# Tuning a minibinder against a RidA family protein

Target, a RidA family protein from Pseudomonadota: MDQTLYLSGQVGLIPGTQKLIPGGIAEETRQTMDNIRQVLSAYSYELNDVVKCTVFLNDMKDFPAFNEAYKRYFQSGHLPARSTVGVSGLAMNAKVEVECFAAK

Starting minibinder, 91 residues: EERRFDGGVSIEIYRDGDETTYVFRFYDKDGKLLYYEVQLDDPDARTSRARLEAALEVLLEAEEVARERGAPDEARELVRELIRRVERLLQ

The site centres on the target strand running from Ala81 to Gly86, the loop before it, and nearby Val51, Lys52 and Met60. The binder meets it mainly with its fourth strand and first helix. All structures and outcomes here come from a structural model: they are plausible predictions, but no experiment has verified them.

## Design 1: E37Q/R51H/A54E

Is E37Q/R51H/A54E a predicted gain, loss or wash?

Result: A large loss.

In the starting binder, strand residue Glu37 forms a salt bridge with target Arg82. On the helix, Arg51 hydrogen-bonds to the target backbone at Asn48 and Val50, and Ala54 rests against target Val51. The variant has no reliable bound arrangement. Removing the charge at 37 or crowding Val51 with glutamate could contribute, but the substitutions cannot be separated.

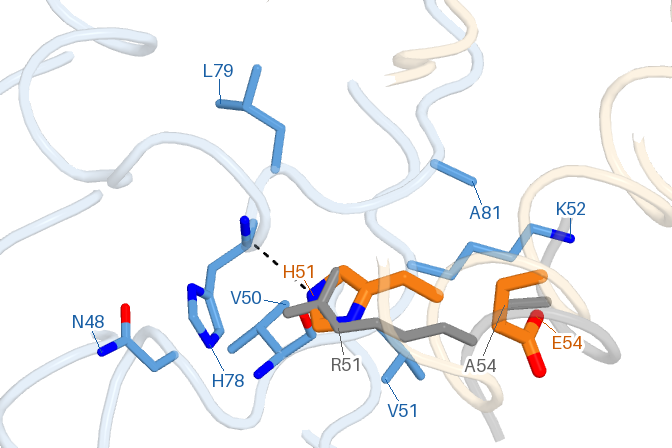
R51H and A54E near target Asn48, Val50 and Val51, with old side chains gray, new ones orange and target residues blue. Here and below, any dashes link polar atoms that lie close in one sampled model; the text goes by what most predictions agree on, which may be fewer bonds.

## Design 2: L33F

Does L33F give better predicted affinity than the starting binder has?

Result: Yes, better affinity.

Leu33, on the fourth strand, has no lasting target contact, whereas phenylalanine lies against target Met60. Binder Leu34 also gains target Met60 and Phe63, while Tyr36 moves from target Ser83 to Val85. Some contacts with the target loop lapse, but better burial of the hydrophobic patch probably outweighs them. This design becomes the current lead.

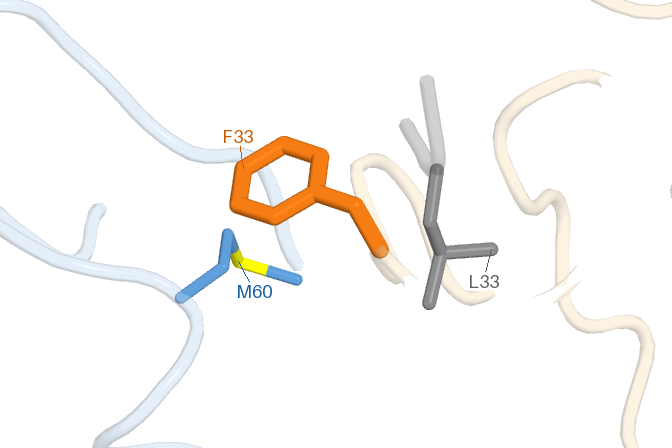
L33F beside target Met60.

## Design 3: L34I

Is L34I likely to hurt the interaction?

Result: No, it probably stays the same.

The binder shifts, and isoleucine touches target Val85 instead of the Met60 and Phe63 that leucine covered. Binder Tyr35 picks up Phe63 and a backbone hydrogen bond to target Thr84. The exchanges appear to cancel, and the lead stands.

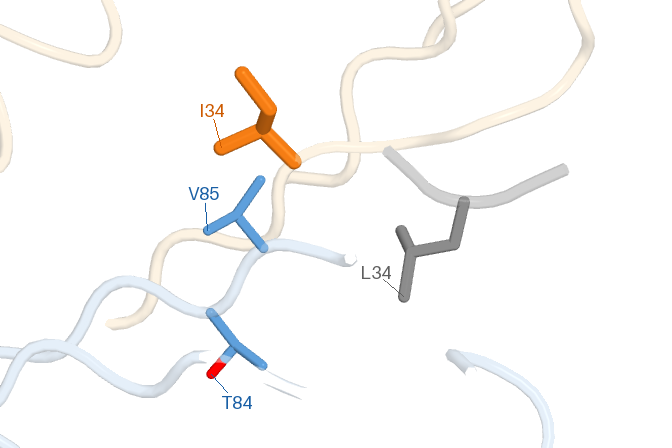
L34I near target Thr84 and Val85, with the old binder laid onto the new pose.

## Design 4: Q39R/R51I/V58S

Which way does Q39R/R51I/V58S move predicted binding?

Result: Sharply downward.

In the current lead, strand residue Gln39 hydrogen-bonds to target Arg82. On the helix, Arg51 bonds to the target backbone, and Val58 nestles against target Lys52, Ala81 and Arg82. The variant finds no dependable placement. Arginine at 39 might repel Arg82, and serine gives up valine's hydrophobic packing, but neither is tested alone.

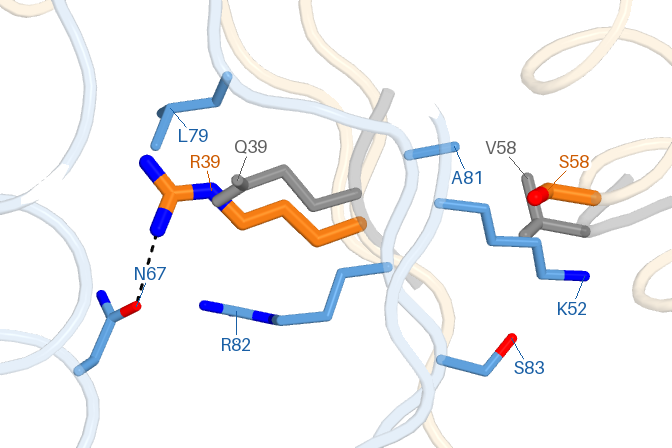
Q39R and V58S near target Lys52, Ala81 and Arg82.

## Design 5: L40S

A quick check on L40S: predicted gain, loss or wash?

Result: A large loss.

Leu40, on the fourth strand, sits against target Ala81. With serine there, the model cannot place the binder with confidence. A small polar group presumably leaves a hydrophobic space unfilled, and it may also loosen the binder's own core.

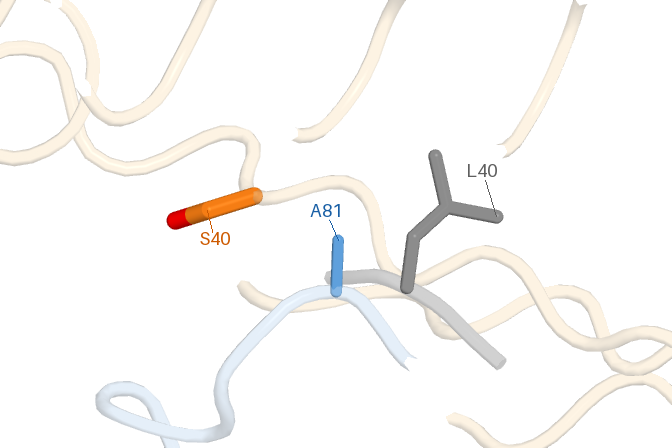
L40S beside target Ala81, with the variant laid onto the earlier design's pose.

## Design 6: E37R

Does E37R give better predicted affinity than the current lead has?

Result: No, poorer affinity.

Binder Glu37 touches target Phe63, forms a salt bridge with Arg82 and pairs its backbone with Thr84. In the shifted variant, arginine lies against target Leu79 and pairs its backbone with Arg82. The salt bridge is gone, and putting like charges close together is the likely cost.

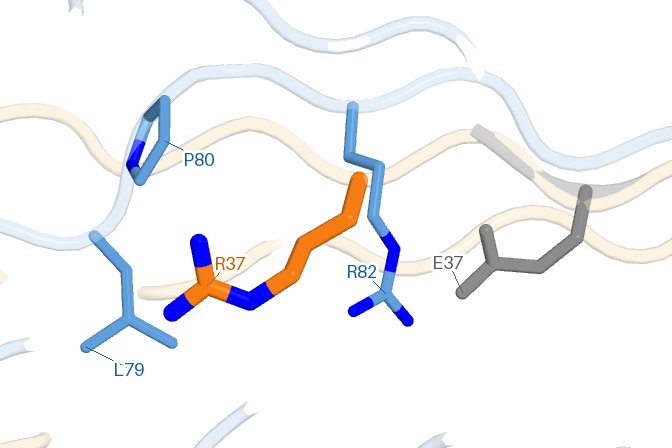
E37R near target Leu79 and Arg82, with the old binder laid onto the new pose.

## Design 7: E19A/E37R/Q39K

Would you expect E19A/E37R/Q39K to hurt the interaction?

Result: Yes, it likely does.

Alanine at 19, on the third strand, loses glutamate's contacts with target Ser76 and Gly77. As the binder shifts, Arg37 again lacks the salt bridge, and Lys39 only grazes Gly77, whereas glutamine bonded to target Arg82. E37R is unfavorable by itself, so the effect of the other two remains unclear.

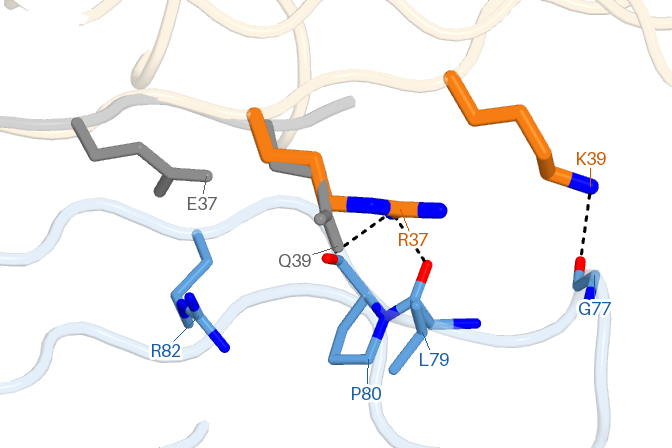
E37R and Q39K near target Gly77, Leu79 and Arg82, with the old binder laid onto the new pose.

## Design 8: E37P

For E37P, in which direction does predicted binding change?

Result: Steeply downward.

No credible complex emerges. Proline removes the charge that pairs with target Arg82, and it lacks the amide hydrogen needed for regular strand pairing, here with target Thr84. Arginine keeps a backbone bond and does less harm, which suggests that the backbone at 37 matters as well as the charge.

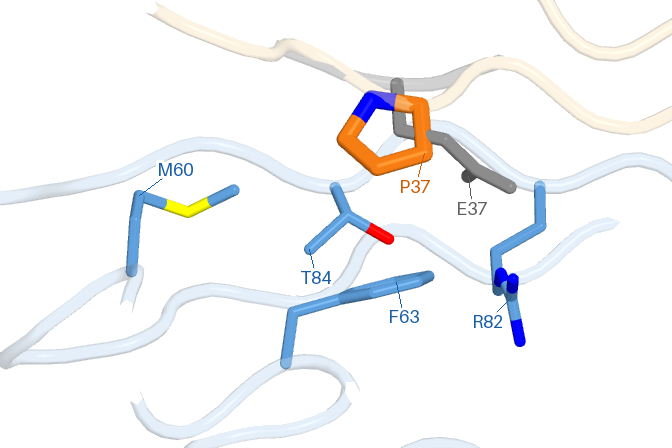
E37P near target Phe63, Arg82 and Thr84.

## Design 9: R51L/A55F/E61V

What is the forecast for R51L/A55F/E61V: gain, loss or wash?

Result: A large loss.

All three lie on the binder's first helix. In the lead, Arg51 bonds to the target backbone, Ala55 just brushes target Ala81, and Glu61 makes a salt bridge with target Lys52 and a hydrogen bond to Ser83. The variant has no trustworthy docking. Phenylalanine may be too bulky, and valine cannot replace glutamate's polar bonds, but the individual effects are unresolved.

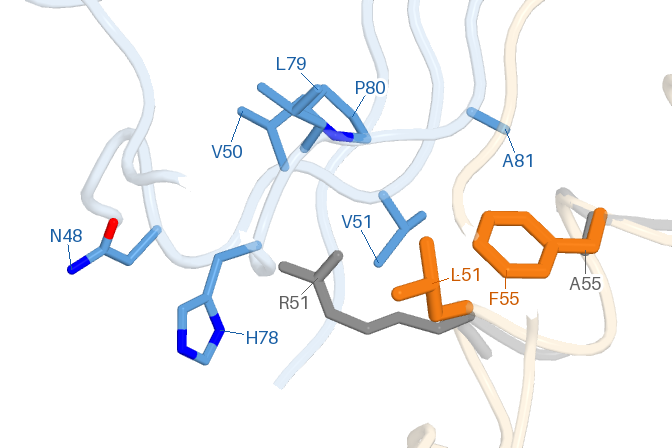
R51L and A55F near target Val50, Val51 and Ala81.

## Design 10: Q39W

Does Q39W improve on the current lead's predicted affinity?

Result: No, affinity is about equal.

Tryptophan gives up glutamine's side-chain hydrogen bond to target Arg82, but keeps the backbone bond and lies against both Arg82 and Leu79. Binder Asp41 loses its hold on Leu79. The added packing seems only to offset these losses, so Gln39 stays.

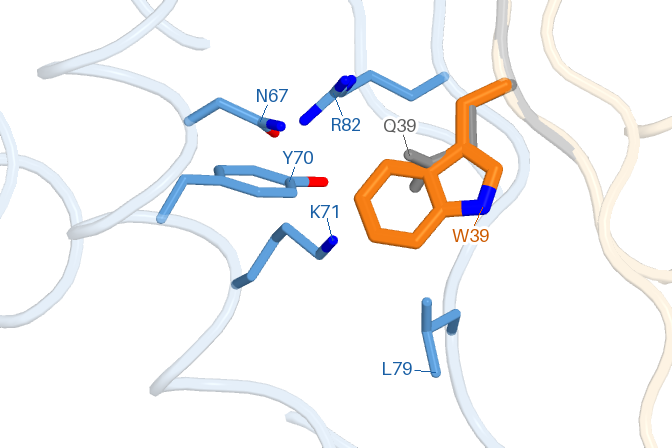
Q39W beside target Leu79 and Arg82.

## Design 11: R25S

Is R25S likely to weaken the interaction?

Result: No, it probably stays the same.

Arg25, on the third strand, only skims target Phe63, and serine makes no persistent contact. The binder shifts much as in Design 3, with Leu34 moving to target Val85 and Tyr35 to Phe63 and Thr84. This arginine appears to contribute little, and the lead is unchanged.

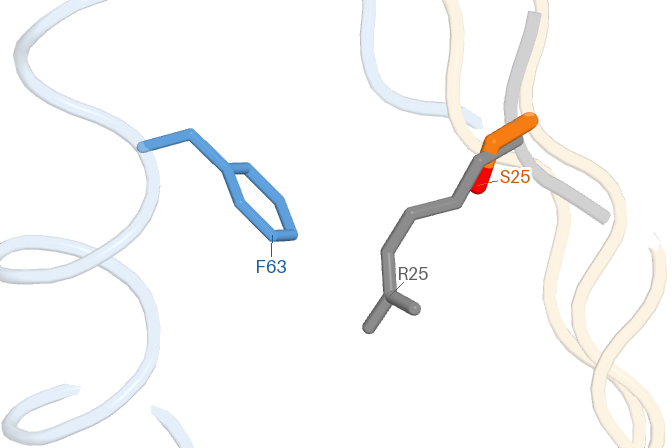
R25S near target Phe63.

## Design 12: R51L

Which way does R51L alone move predicted binding?

Result: In neither direction.

Leucine keeps the contact with target Val51 but loses arginine's hydrogen bonds to the backbone of Asn48, Val50 and Leu79. Binder Arg46 gains a bond to the target backbone at Gly77, perhaps compensating. The loss in Design 9 therefore seems to require A55F, E61V or some combination of its substitutions. The lead keeps Arg51.

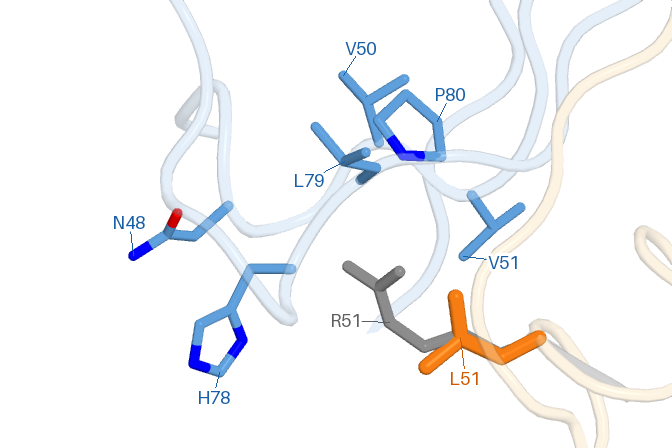
R51L near target Asn48, Val50, Val51 and Leu79.

## Design 13: K32L

And K32L: predicted gain, loss or wash?

Result: A gain.

Lys32, on the fourth strand, has no stable target contact. Leucine settles onto target Met60 and Phe63 as the binder shifts, while Leu34 leaves them for Val85 and Tyr35 meets Phe63 and Arg82. Similar shifts bring no benefit in Designs 3 and 11, so the advantage plausibly comes from leucine covering the patch that residue 34 vacates. This becomes the current lead.

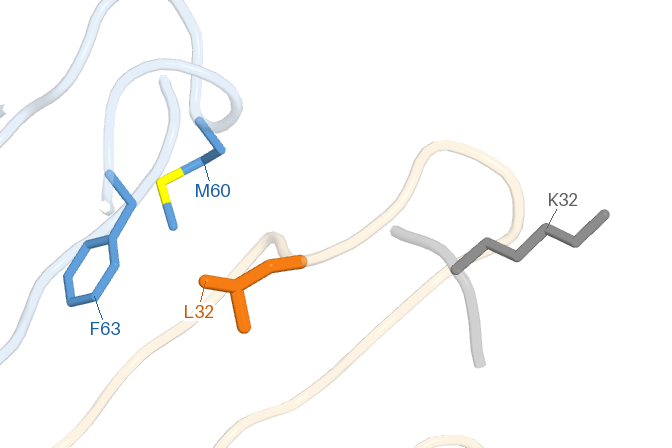
K32L beside target Met60 and Phe63, with the old binder laid onto the new pose.

## Design 14: E19R

Does E19R give better predicted affinity than the current lead has?

Result: No, about equal affinity.

Arginine loses glutamate's hydrogen bond to target Ser76 but still touches Gly77. Tolerating a charge reversal suggests that this third-strand position contributes little through charge. Glu19 stays.

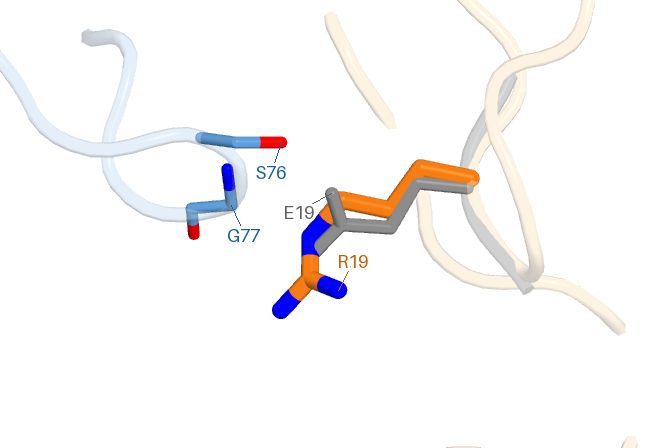
E19R near target Ser76 and Gly77.

## Design 15: Y36F

Should we expect Y36F to hurt the interaction?

Result: No, it probably makes no difference.

Both rings lie against target Ser83 from the binder's fourth strand. Tyrosine's hydroxyl makes no evident bond to the target, so the ring appears sufficient. The lead keeps Tyr36.

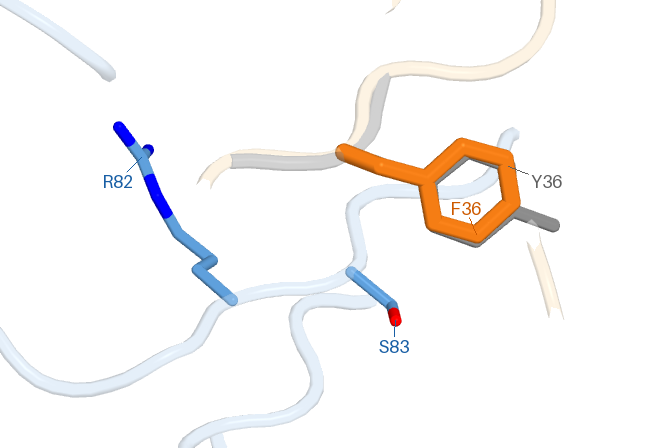
Y36F near target Arg82 and Ser83.

## Design 16: V23T/L34A/Y35E

For V23T/L34A/Y35E, where does predicted binding go?

Result: Upward.

Position 23, on the third strand, has no regular target contact before or after. Ala34 trades leucine's packing on target Val85 for glancing contacts with Met60, Thr84 and Val85. Glu35 keeps tyrosine's contact with target Phe63 and its backbone bond to Thr84, and forms a salt bridge with Arg82 where the ring merely packed. That charge pairing is an attractive explanation, though no variant isolates it. All three substitutions are carried forward.

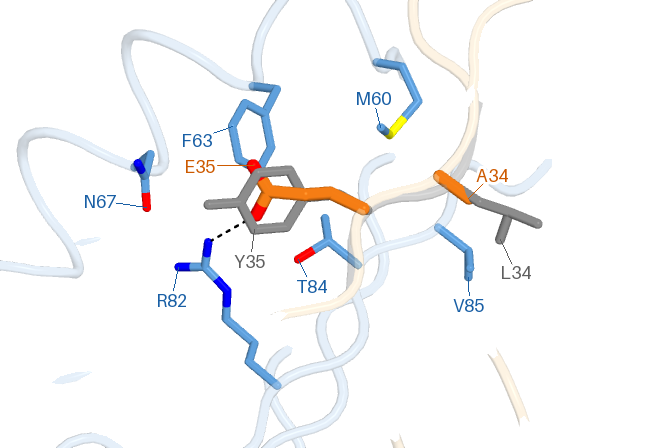
L34A and Y35E near target Phe63, Arg82, Thr84 and Val85.

## What this target wants

The best binder is Design 16, which carries V23T/K32L/L33F/L34A/Y35E. Its interface is modelled with confidence, and its predicted binding is far better than the starting binder's.

Final sequence: EERRFDGGVSIEIYRDGDETTYTFRFYDKDGLFAEYEVQLDDPDARTSRARLEAALEVLLEAEEVARERGAPDEARELVRELIRRVERLLQ

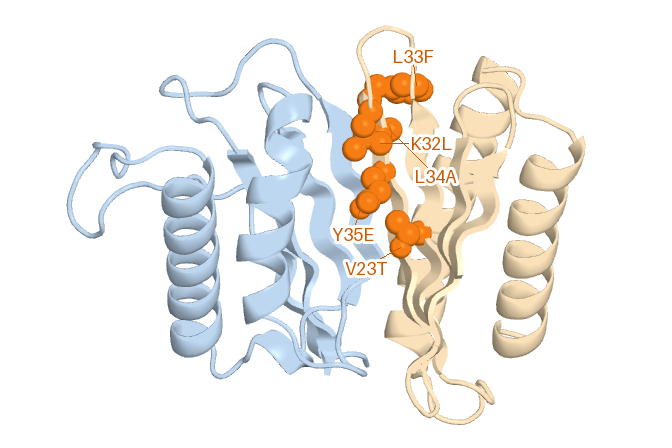
The final complex, with the target pale blue, the binder pale orange and side chains that differ from the start as orange spheres.

The predictions favor a binder strand that pairs its backbone with target Thr84 and Arg82, here through positions 35 and 37, and offers acidic side chains to Arg82. They also favor hydrophobic cover for target Met60 and Phe63. Binder Leu32 supplies it in the final design, while Phe33, helpful when introduced, is no longer among the main contacts.

On the helix, the favored design keeps small Ala54 against target Val51, hydrophobic Val58 against Ala81, and Glu57 and Glu61 paired with Lys52, although none is tested singly. Binder positions 19, 25, 36, 39 and 51 each accept at least one replacement with little predicted effect.

The predictions argue against arginine or proline at binder position 37 and against serine in place of hydrophobic Leu40. More tentatively, they discourage bulk at 54 and 55 and positive charge at 39, which appear only in combination with other substitutions.